Researcher: The target is the DUF2693 domain-containing protein from Bacteroidaceae, and the binder is a nanobody. Both are numbered sequentially along the chains shown here.

Target sequence: MKKQTLGHQPNHVTKEERVENLWKKLIRQETDLSDETIAWMTRRILQLTDYMAYGCALIAYRKQNGEFYMARGTLVYYEAHFHRKYDIEHIRNHVVYWDIEQQGWRTFQIENFLEWKPVVN

Starting nanobody sequence: QVQLVESGGRLVQTGGSLRLSCAASGDTFSIITMGWFRQAPGKEREFVAAIFWDTGTTYYADSVAGRFTISRDNAKNTVALQMNSLKPEDTAIYYCAATAIVGDDLLEDYWGQGTQVTVSS

Predicted structure:
């Protein structure tokens, strides 16, 4: 018997699961990293975007030219500036942040992510 | 730099339809979103519609939902706004807007000069 139980919708996935699946696919396409590392990166970046909605993070990543970069970033000003909510699902392979020191909006590509930590005052 | 050029604004009757168009051009850029804002005389500029470039996902202000449709042509870097069932309160200058990654990692806003839409009784 292969029939589903009544009221069950086995293919319904959350927005977070859709973004997680997309980001794993995109990172895998661009890197030689293990599946374990890709899963860790994906989870860390999701946590970063959640945190930046309310706080400031110290973010480390590599630019496309390979240069190491570190910035204090936040998303607190995003809605006021862009007049819409930050929607990670539809920005695909980039993470947007406000660079506090440079006073400008920047992005990094998810496959270039290294790590982040909260800025605690 | 990105330049946005709108076209298509004119006088139409209540209940009529109108299609606005906007083309983006410039040196090395990647569009994240494009859309439309409007400003009626004596009022603040307000959001109308936006489209995420990679996914085609659309957002609409409540006042235009169901009447307006935004669409894109990725190959030509253009966005269009099909406006149906027009009302006198839709009278405004309509501005094309884009958010784009410029150069390696800068996220910038760009605005067109605006095109006038007038809906007569």

Everything said here about structure or ranking comes from a model's prediction; none of it is a laboratory measurement. With the starting nanobody as the reference, what about a variant with two replacements, threonine 55 to tyrosine in CDR2 and aspartate 109 to tyrosine in CDR3?

Modeller: In the reference, the binder's Thr55 hydrogen-bonds to the target's His90 and lies against His90 and Arg92. Asp109 hydrogen-bonds to His81 and rests on Phe82. The variant ranks worse, so the reference stays. Neither tyrosine is placed confidently, so its new contacts can't be described. Both side chains are much bulkier than the originals, which may make them hard to fit, but the two effects can't be separated.

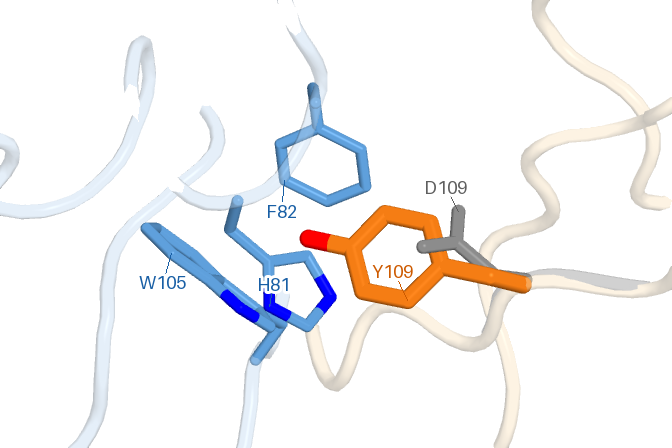
Aspartate 109 to tyrosine, with the old side chain in gray, the new one in orange and the target's His81, Phe82 and Trp105 in blue, drawn on the earlier design's pose. In every panel, a dashed line is a polar contact in that particular model; the description keeps to bonds found in a majority of the models.

Researcher: Next, threonine 33 to glutamate in CDR1 together with threonine 99 to aspartate in CDR3. What do those threonines do?

Modeller: Both hydrogen-bond to the target's Arg84, and Thr99 also touches Phe82. With the two acids in place, the variant ranks better and becomes the new reference. Glu33 and Asp99 each form a salt bridge with Arg84, and Asp99 keeps its contact with Phe82. Elsewhere, the binder's Asp105 gains a hydrogen bond to Tyr61. Negative charge facing a positive arginine is the likely reason, though the pair was changed together and the credit can't be divided.

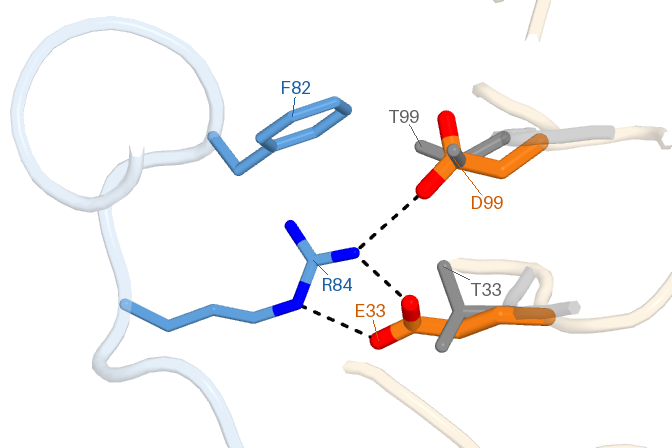
Threonine 33 to glutamate and threonine 99 to aspartate, shown with the target's Phe82 and Arg84.

Researcher: Both acids are carried forward, then. In CDR2, what about phenylalanine 52 to leucine?

Modeller: Phe52 lies against the target's His90. Predicted binding is greatly improved by the replacement, and Leu52 enters the reference. It still covers His90. Around it, Glu33 gains a hydrogen bond to His90, Arg45 comes to rest on His83, and Asp109 hydrogen-bonds to His81. A smaller greasy side chain may let the neighbouring residues settle better, but the contacts alone don't account for so large a gain.

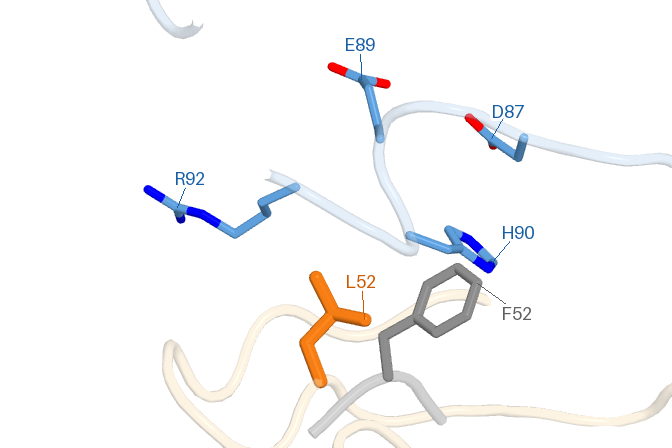
Phenylalanine 52 to leucine, shown with the target's Asp87, Glu89, His90 and Arg92.

Researcher: Position 55 again, this time with a small change: threonine 55 to serine.

Modeller: In the current reference, Thr55 makes contact with the target's Arg92. The variant ranks far worse, and threonine is kept. Ser55 has no lasting contact with the target. Serine lacks threonine's methyl group, so it has less surface to offer Arg92. That could contribute, but it seems a modest loss for so large a drop.

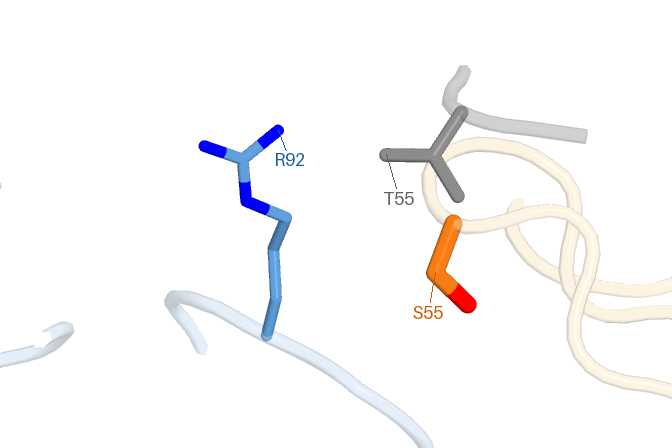
Threonine 55 to serine, shown with the target's Arg92.

Researcher: And the glutamate at position 33? Consider glutamate 33 to valine.

Modeller: Glu33 holds a salt bridge with the target's Arg84 and a hydrogen bond to His90. Replacing it with valine is predicted to be strongly deleterious, so the reference is unchanged. Valine's position isn't predicted with confidence. Whatever its exact placement, its side chain has neither charge nor polar groups and can't replace either interaction, which probably explains much of the loss.

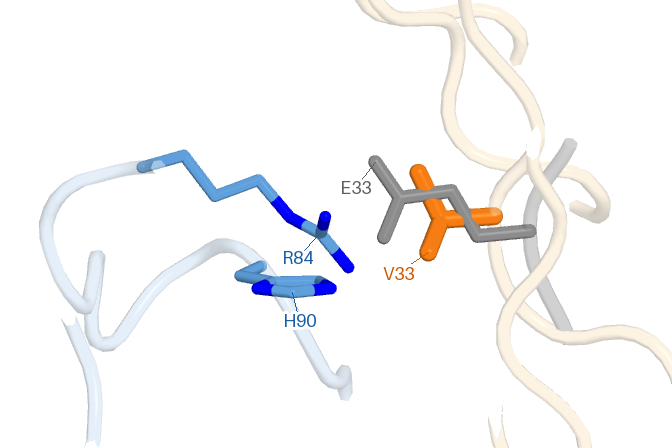
Glutamate 33 to valine, shown with the target's Arg84 and His90.

Researcher: What does tyrosine 59 to serine do, also in CDR2?

Modeller: Tyr59 spreads against the target's His90. With serine there, predicted binding is greatly reduced, and tyrosine remains in the reference. Ser59 makes no stable contact. The disturbance reaches further: Arg45 and Trp111 leave His83, and Phe47 leaves Arg84, while Asp99 gains contact with Phe82. A likely reason is that serine is too small to cover the surface the aromatic ring occupied.

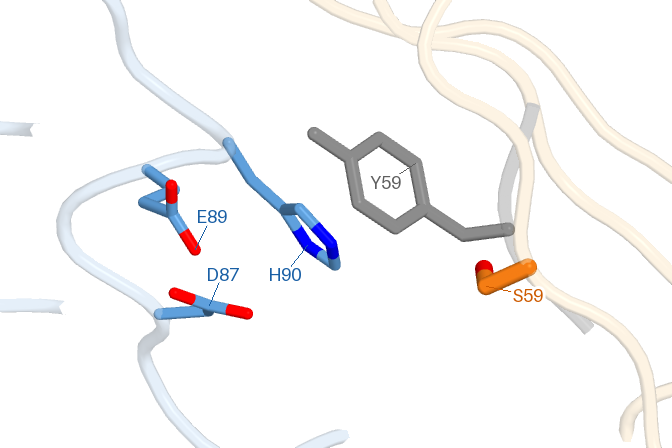
Tyrosine 59 to serine, shown with the target's Asp87, Glu89 and His90.

Researcher: Now a variant with glutamate 33 to serine and aspartate 54 to glutamate. One removes a charge; the other keeps the charge on a longer side chain.

Modeller: Glu33 has the salt bridge to the target's Arg84 and the hydrogen bond to His90, while Asp54 only grazes Arg92. The pair ranks worse and is not adopted. Ser33 keeps a hydrogen bond to Arg84, and Glu54 lies more fully against Arg92. Thr55, however, loses its contact with Arg92, and the framework contacts around His83 and Arg84 rearrange. The lost charge at 33 may outweigh what Glu54 gains, but this variant can't isolate either replacement.

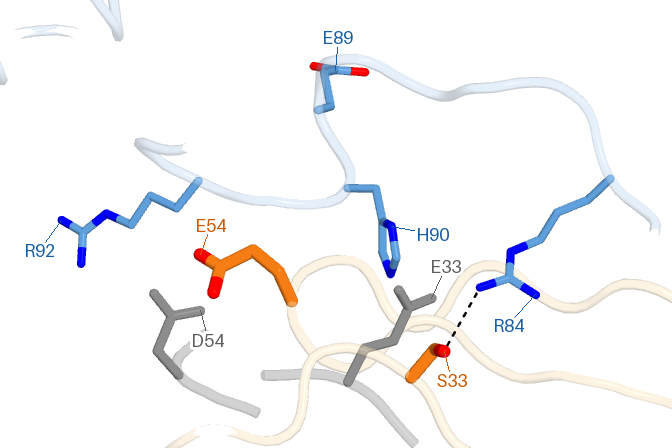
Glutamate 33 to serine and aspartate 54 to glutamate, shown with the target's Arg84, Glu89, His90 and Arg92.

Researcher: Back to position 52. Could more surface help there, with leucine 52 to tryptophan?

Modeller: Leu52 sits on the target's His90. The tryptophan variant ranks worse, so leucine stays. Trp52 actually touches more, reaching both His90 and Ile91, while Asp54 gains contact with Arg92 and Thr57 with His90. Against that, Glu33 loses its hydrogen bond to His90, Arg45 leaves His83 and Thr55 leaves Arg92. The larger side chain probably displaces useful neighbours.

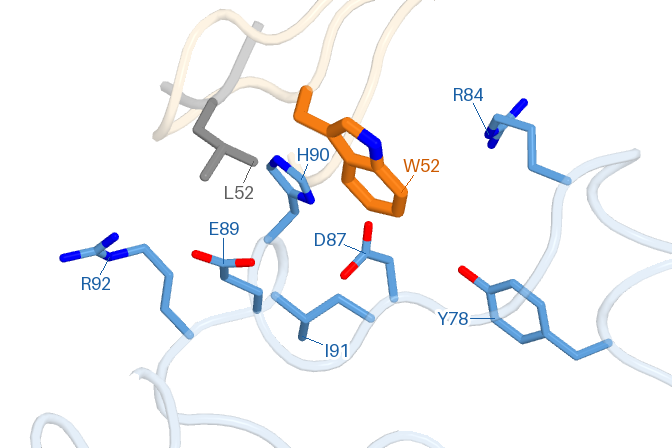
Leucine 52 to tryptophan, shown with the target's Tyr78, Arg84, Asp87, Glu89, His90, Ile91 and Arg92.

Researcher: At position 33, how about an aromatic residue that can still hydrogen-bond: glutamate 33 to tyrosine?

Modeller: The residue being replaced still bridges to the target's Arg84 and hydrogen-bonds to His90. Tyrosine is predicted to be strongly deleterious, and Glu33 is retained. Tyr33 does hydrogen-bond to Arg84 and lies over both Arg84 and His90, and Asp99 gains contact with Phe82. Arg45 loses His83. Since contact remains plentiful, the missing negative charge opposite Arg84 is the likeliest weakness.

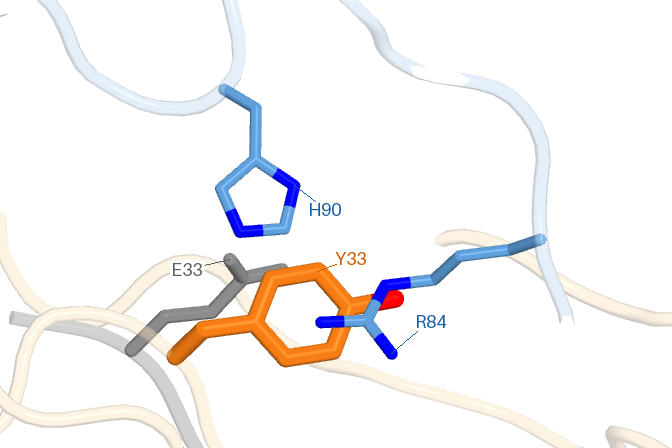
Glutamate 33 to tyrosine, shown with the target's Arg84 and His90.

Researcher: Next comes leucine 52 to methionine in CDR2, combined with aspartate 104 to asparagine in CDR3.

Modeller: Leu52 covers the target's His90. Asp104 touches Lys63 and Gln64 and hydrogen-bonds to the backbone of Gln64. The variant ranks far worse, leaving the reference as it was. Met52 still covers His90, but Asn104 only brushes Gln64, and Asp109 loses its hydrogen bond to His81. The visible losses lie mostly around position 104, yet with two replacements at once, the blame can't be assigned.

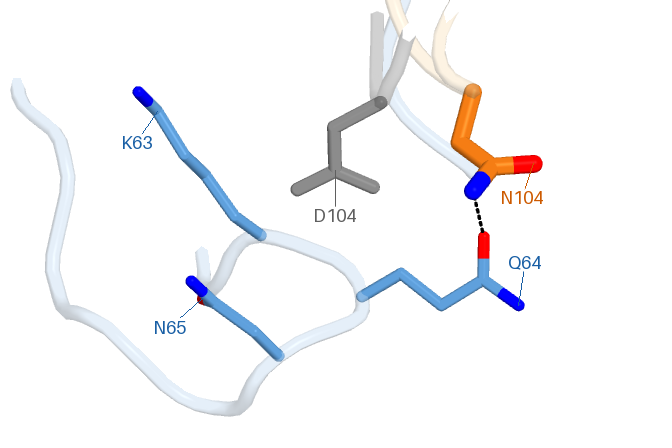
Aspartate 104 to asparagine, shown with the target's Lys63, Gln64 and Asn65.

Researcher: What about its neighbour, aspartate 105 to methionine?

Modeller: Asp105 forms a salt bridge with the target's Arg106, and its backbone hydrogen-bonds with Thr107. Predicted binding is greatly reduced by methionine, and the aspartate stays. Met105 has no confidently predicted position, so its contacts remain open. It is similar in reach but uncharged, so it can't supply the salt bridge to Arg106; that is the probable cause.

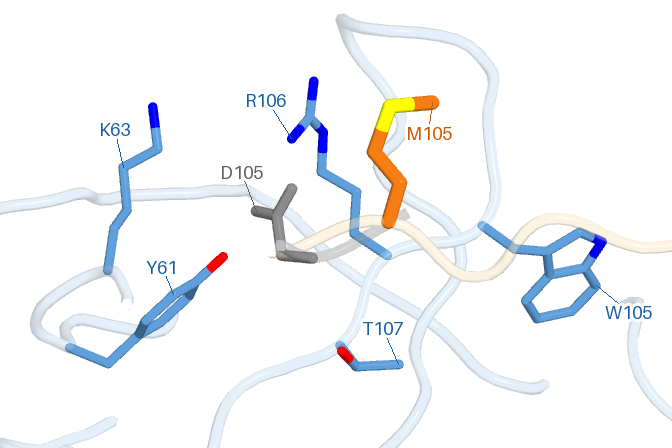
Aspartate 105 to methionine, shown with the target's Tyr61, Lys63, Trp105, Arg106 and Thr107.

Researcher: And the same replacement, aspartate 105 to methionine, joined by aspartate 99 to serine?

Modeller: Asp99 has a salt bridge with the target's Arg84, in addition to the Arg106 and Thr107 interactions of Asp105. This variant also ranks far worse, and neither replacement is carried forward. Neither new side chain is placed confidently. Two acids that face arginines are gone, which fits the loss. Still, methionine at 105 is strongly deleterious by itself, so this result says little about Asp99.

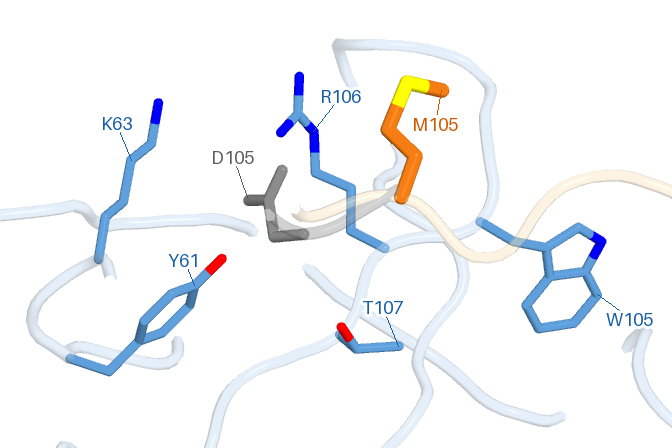
Aspartate 105 to methionine in the variant that also carries serine 99, shown with the target's Tyr61, Lys63, Trp105, Arg106 and Thr107.

Researcher: Then isoleucine 32 to phenylalanine in CDR1, with glycine 103 to aspartate in CDR3. Were those positions doing much?

Modeller: Very little. Ile32 only skims the target's Ile91, and Gly103 has no lasting contact. The variant ranks better and becomes the new reference, with both replacements carried forward. Phe32 now lies against His94 and Val96, while Asp103 merely skims Lys63. Leu52 also reaches Ile91, and Thr55 hydrogen-bonds to the backbone of His90, although Glu33 gives up its hydrogen bond to His90. The aromatic ring's added contact is a plausible source of the gain, but aspartate 103 isn't tested separately.

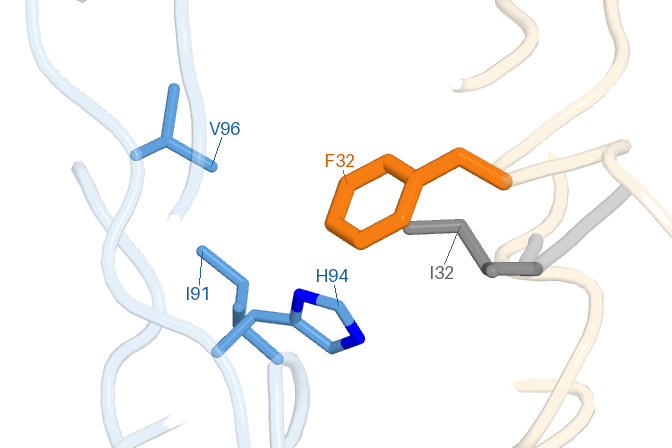
Isoleucine 32 to phenylalanine, shown with the target's Ile91, His94 and Val96.

Researcher: Does position 32 need the ring, or would any greasy side chain do? Take phenylalanine 32 to leucine.

Modeller: Phe32 covers the target's His94 and Val96. Leucine is predicted to be strongly deleterious there, so phenylalanine remains. Leu32 keeps His94 but loses Val96. Leu52 also leaves Ile91, and Tyr59 loses its contact and hydrogen bond with Asp87. Asp54 gains contact with Arg92, and Leu107 with Phe82, without rescuing the ranking. Leucine probably covers too little of this surface, which suggests that the ring matters.

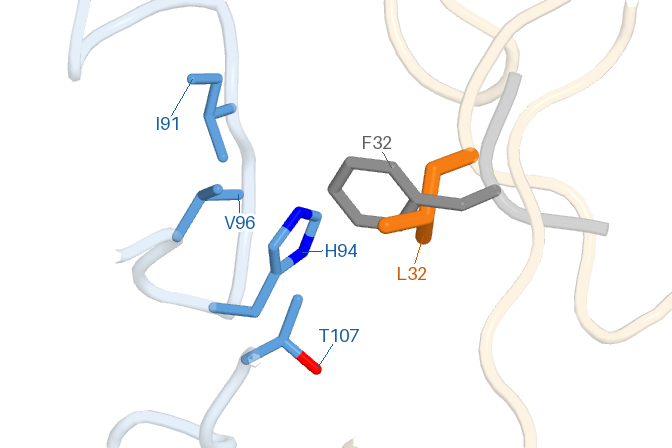
Phenylalanine 32 to leucine, shown with the target's Ile91, His94, Val96 and Thr107.

Researcher: What if two CDR positions change together, glutamate 33 to asparagine and leucine 52 to phenylalanine?

Modeller: In this reference, Glu33 bridges to the target's Arg84, and Leu52 covers His90 and Ile91. The double variant ranks far worse and is set aside. Asn33 scarcely meets Arg84, and Phe52 shifts onto Arg84, away from His90 and Ile91. Asp104 also loses Asn65. Asparagine is polar but uncharged, so losing the salt bridge is one likely factor; how much phenylalanine 52 adds is unclear.

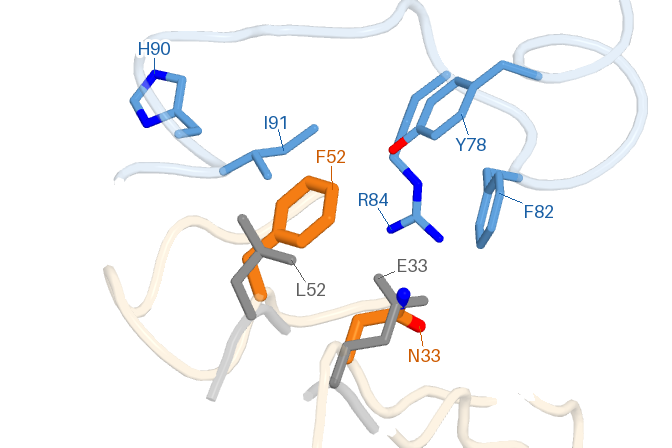
Leucine 52 to phenylalanine and glutamate 33 to asparagine, shown with the target's Tyr78, Phe82, Arg84, His90 and Ile91.

Researcher: Threonine 55 to serine comes up again, now against a reference that has Phe32 and Asp103. Does the background matter?

Modeller: Here Thr55 hydrogen-bonds to the backbone of the target's His90 and touches Arg92. This time predicted binding is essentially unchanged, and threonine is kept. Ser55 retains the hydrogen bond and contacts both His90 and Arg92. The small hydroxyl side chain seems sufficient when it stays in place, so the cost of this replacement appears to depend on the surrounding design.

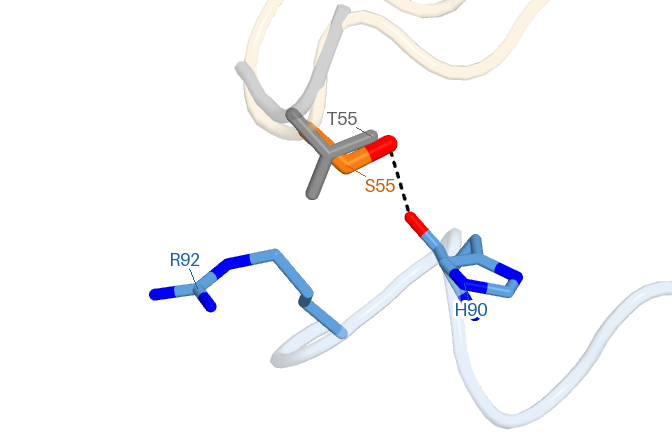
Threonine 55 to serine in the later reference, shown with the target's His90 and Arg92.

Researcher: In CDR3, how about trimming two greasy residues, isoleucine 101 to valine and leucine 107 to valine?

Modeller: Ile101 touches the target's Thr107. Leu107 covers Val96, Trp105 and Thr107, and its backbone pairs with that of Trp105. The variant ranks far worse, so both original residues stay. Val101 still meets Thr107. Val107 keeps the backbone pairing and gains Arg106 but loses Val96, and Asp54 loses its salt bridge with Arg92. Less greasy surface may be to blame, though the replacements aren't separated.

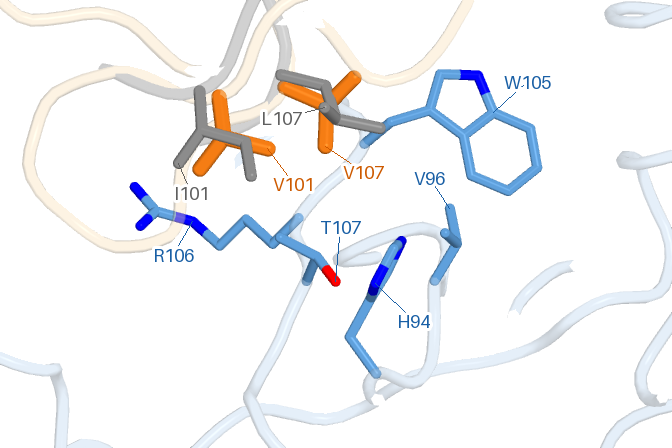
Leucine 107 to valine and isoleucine 101 to valine, shown with the target's His94, Val96, Trp105, Arg106 and Thr107.

Researcher: And aspartate 104 to serine, on its own?

Modeller: Asp104 touches the target's Lys63, Gln64 and Asn65, and hydrogen-bonds to Asn65. The replacement is predicted to be neutral, and the reference keeps aspartate. Ser104 touches the same three residues and swaps the Asn65 hydrogen bond for a backbone-to-backbone one with Gln64. Since contact survives without the charge, an acid doesn't appear essential here.

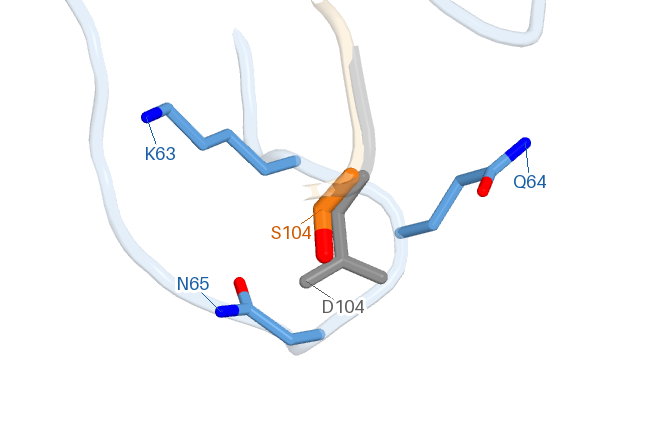
Aspartate 104 to serine, shown with the target's Lys63, Gln64 and Asn65.

Researcher: Which design stands at the end?

Modeller: The reference that gained Phe32 and Asp103 is the overall best. It differs from the start by phenylalanine 32, glutamate 33, leucine 52, aspartate 99 and aspartate 103, and it ranks far better than the starting design.

Final nanobody sequence: QVQLVESGGRLVQTGGSLRLSCAASGDTFSIFEMGWFRQAPGKEREFVAAILWDTGTTYYADSVAGRFTISRDNAKNTVALQMNSLKPEDTAIYYCAADAIVDDDLLEDYWGQGTQVTVSS

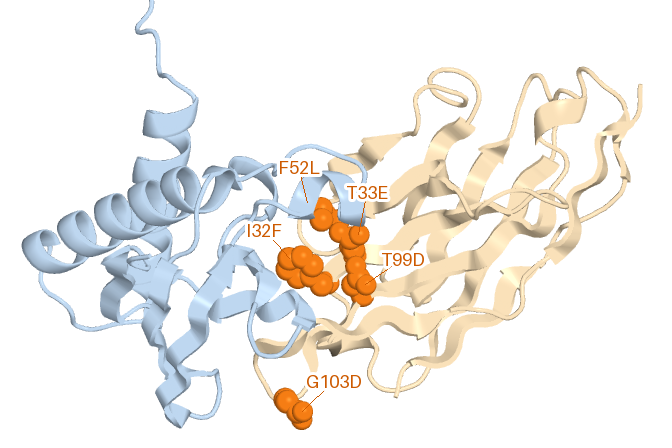
The whole final complex, with the target in pale blue, the binder in pale orange and the side chains that differ from the start as orange spheres.

Researcher: So what does this target want from a binder?

Modeller: The predictions favor negative charge opposite its arginines. Glutamate at 33 faces Arg84, and every replacement tried there ranks worse, with valine and tyrosine doing so on their own. Aspartate at 105 faces Lys63 and Arg106, and methionine is a poor substitute. Asp54 bridges to Arg92 in the final model, but its own contribution is untested. Asp99 arrived in a favorable pair, yet it isn't among the final model's confident contacts, so its value is uncertain.

Between those charges, the predictions favor greasy or aromatic side chains of the right size. Phenylalanine at 32 suits His94 and Val96 better than leucine does. Leucine at 52 suits His90 and Ile91 better than tryptophan, and it improves on the original phenylalanine. Tyrosine at 59 should stay large, since serine fails there. Leucine 107 and isoleucine 101 are best left whole, although only their joint trimming is tested.

Some positions are more tolerant. Position 55 favors a small hydroxyl residue, with threonine the safer choice because serine's outcome depends on the background. Position 104 accepts aspartate or serine; asparagine appears only in a poor double variant. The benefit of aspartate 103 is unproven.

What to avoid, then, is removing the acids at 33 and 105, overfilling position 52, or shrinking the aromatic residues at 32 and 59. Extra contact is no guarantee either: tryptophan 52 and tyrosine 33 both touch plenty of the target and still rank worse.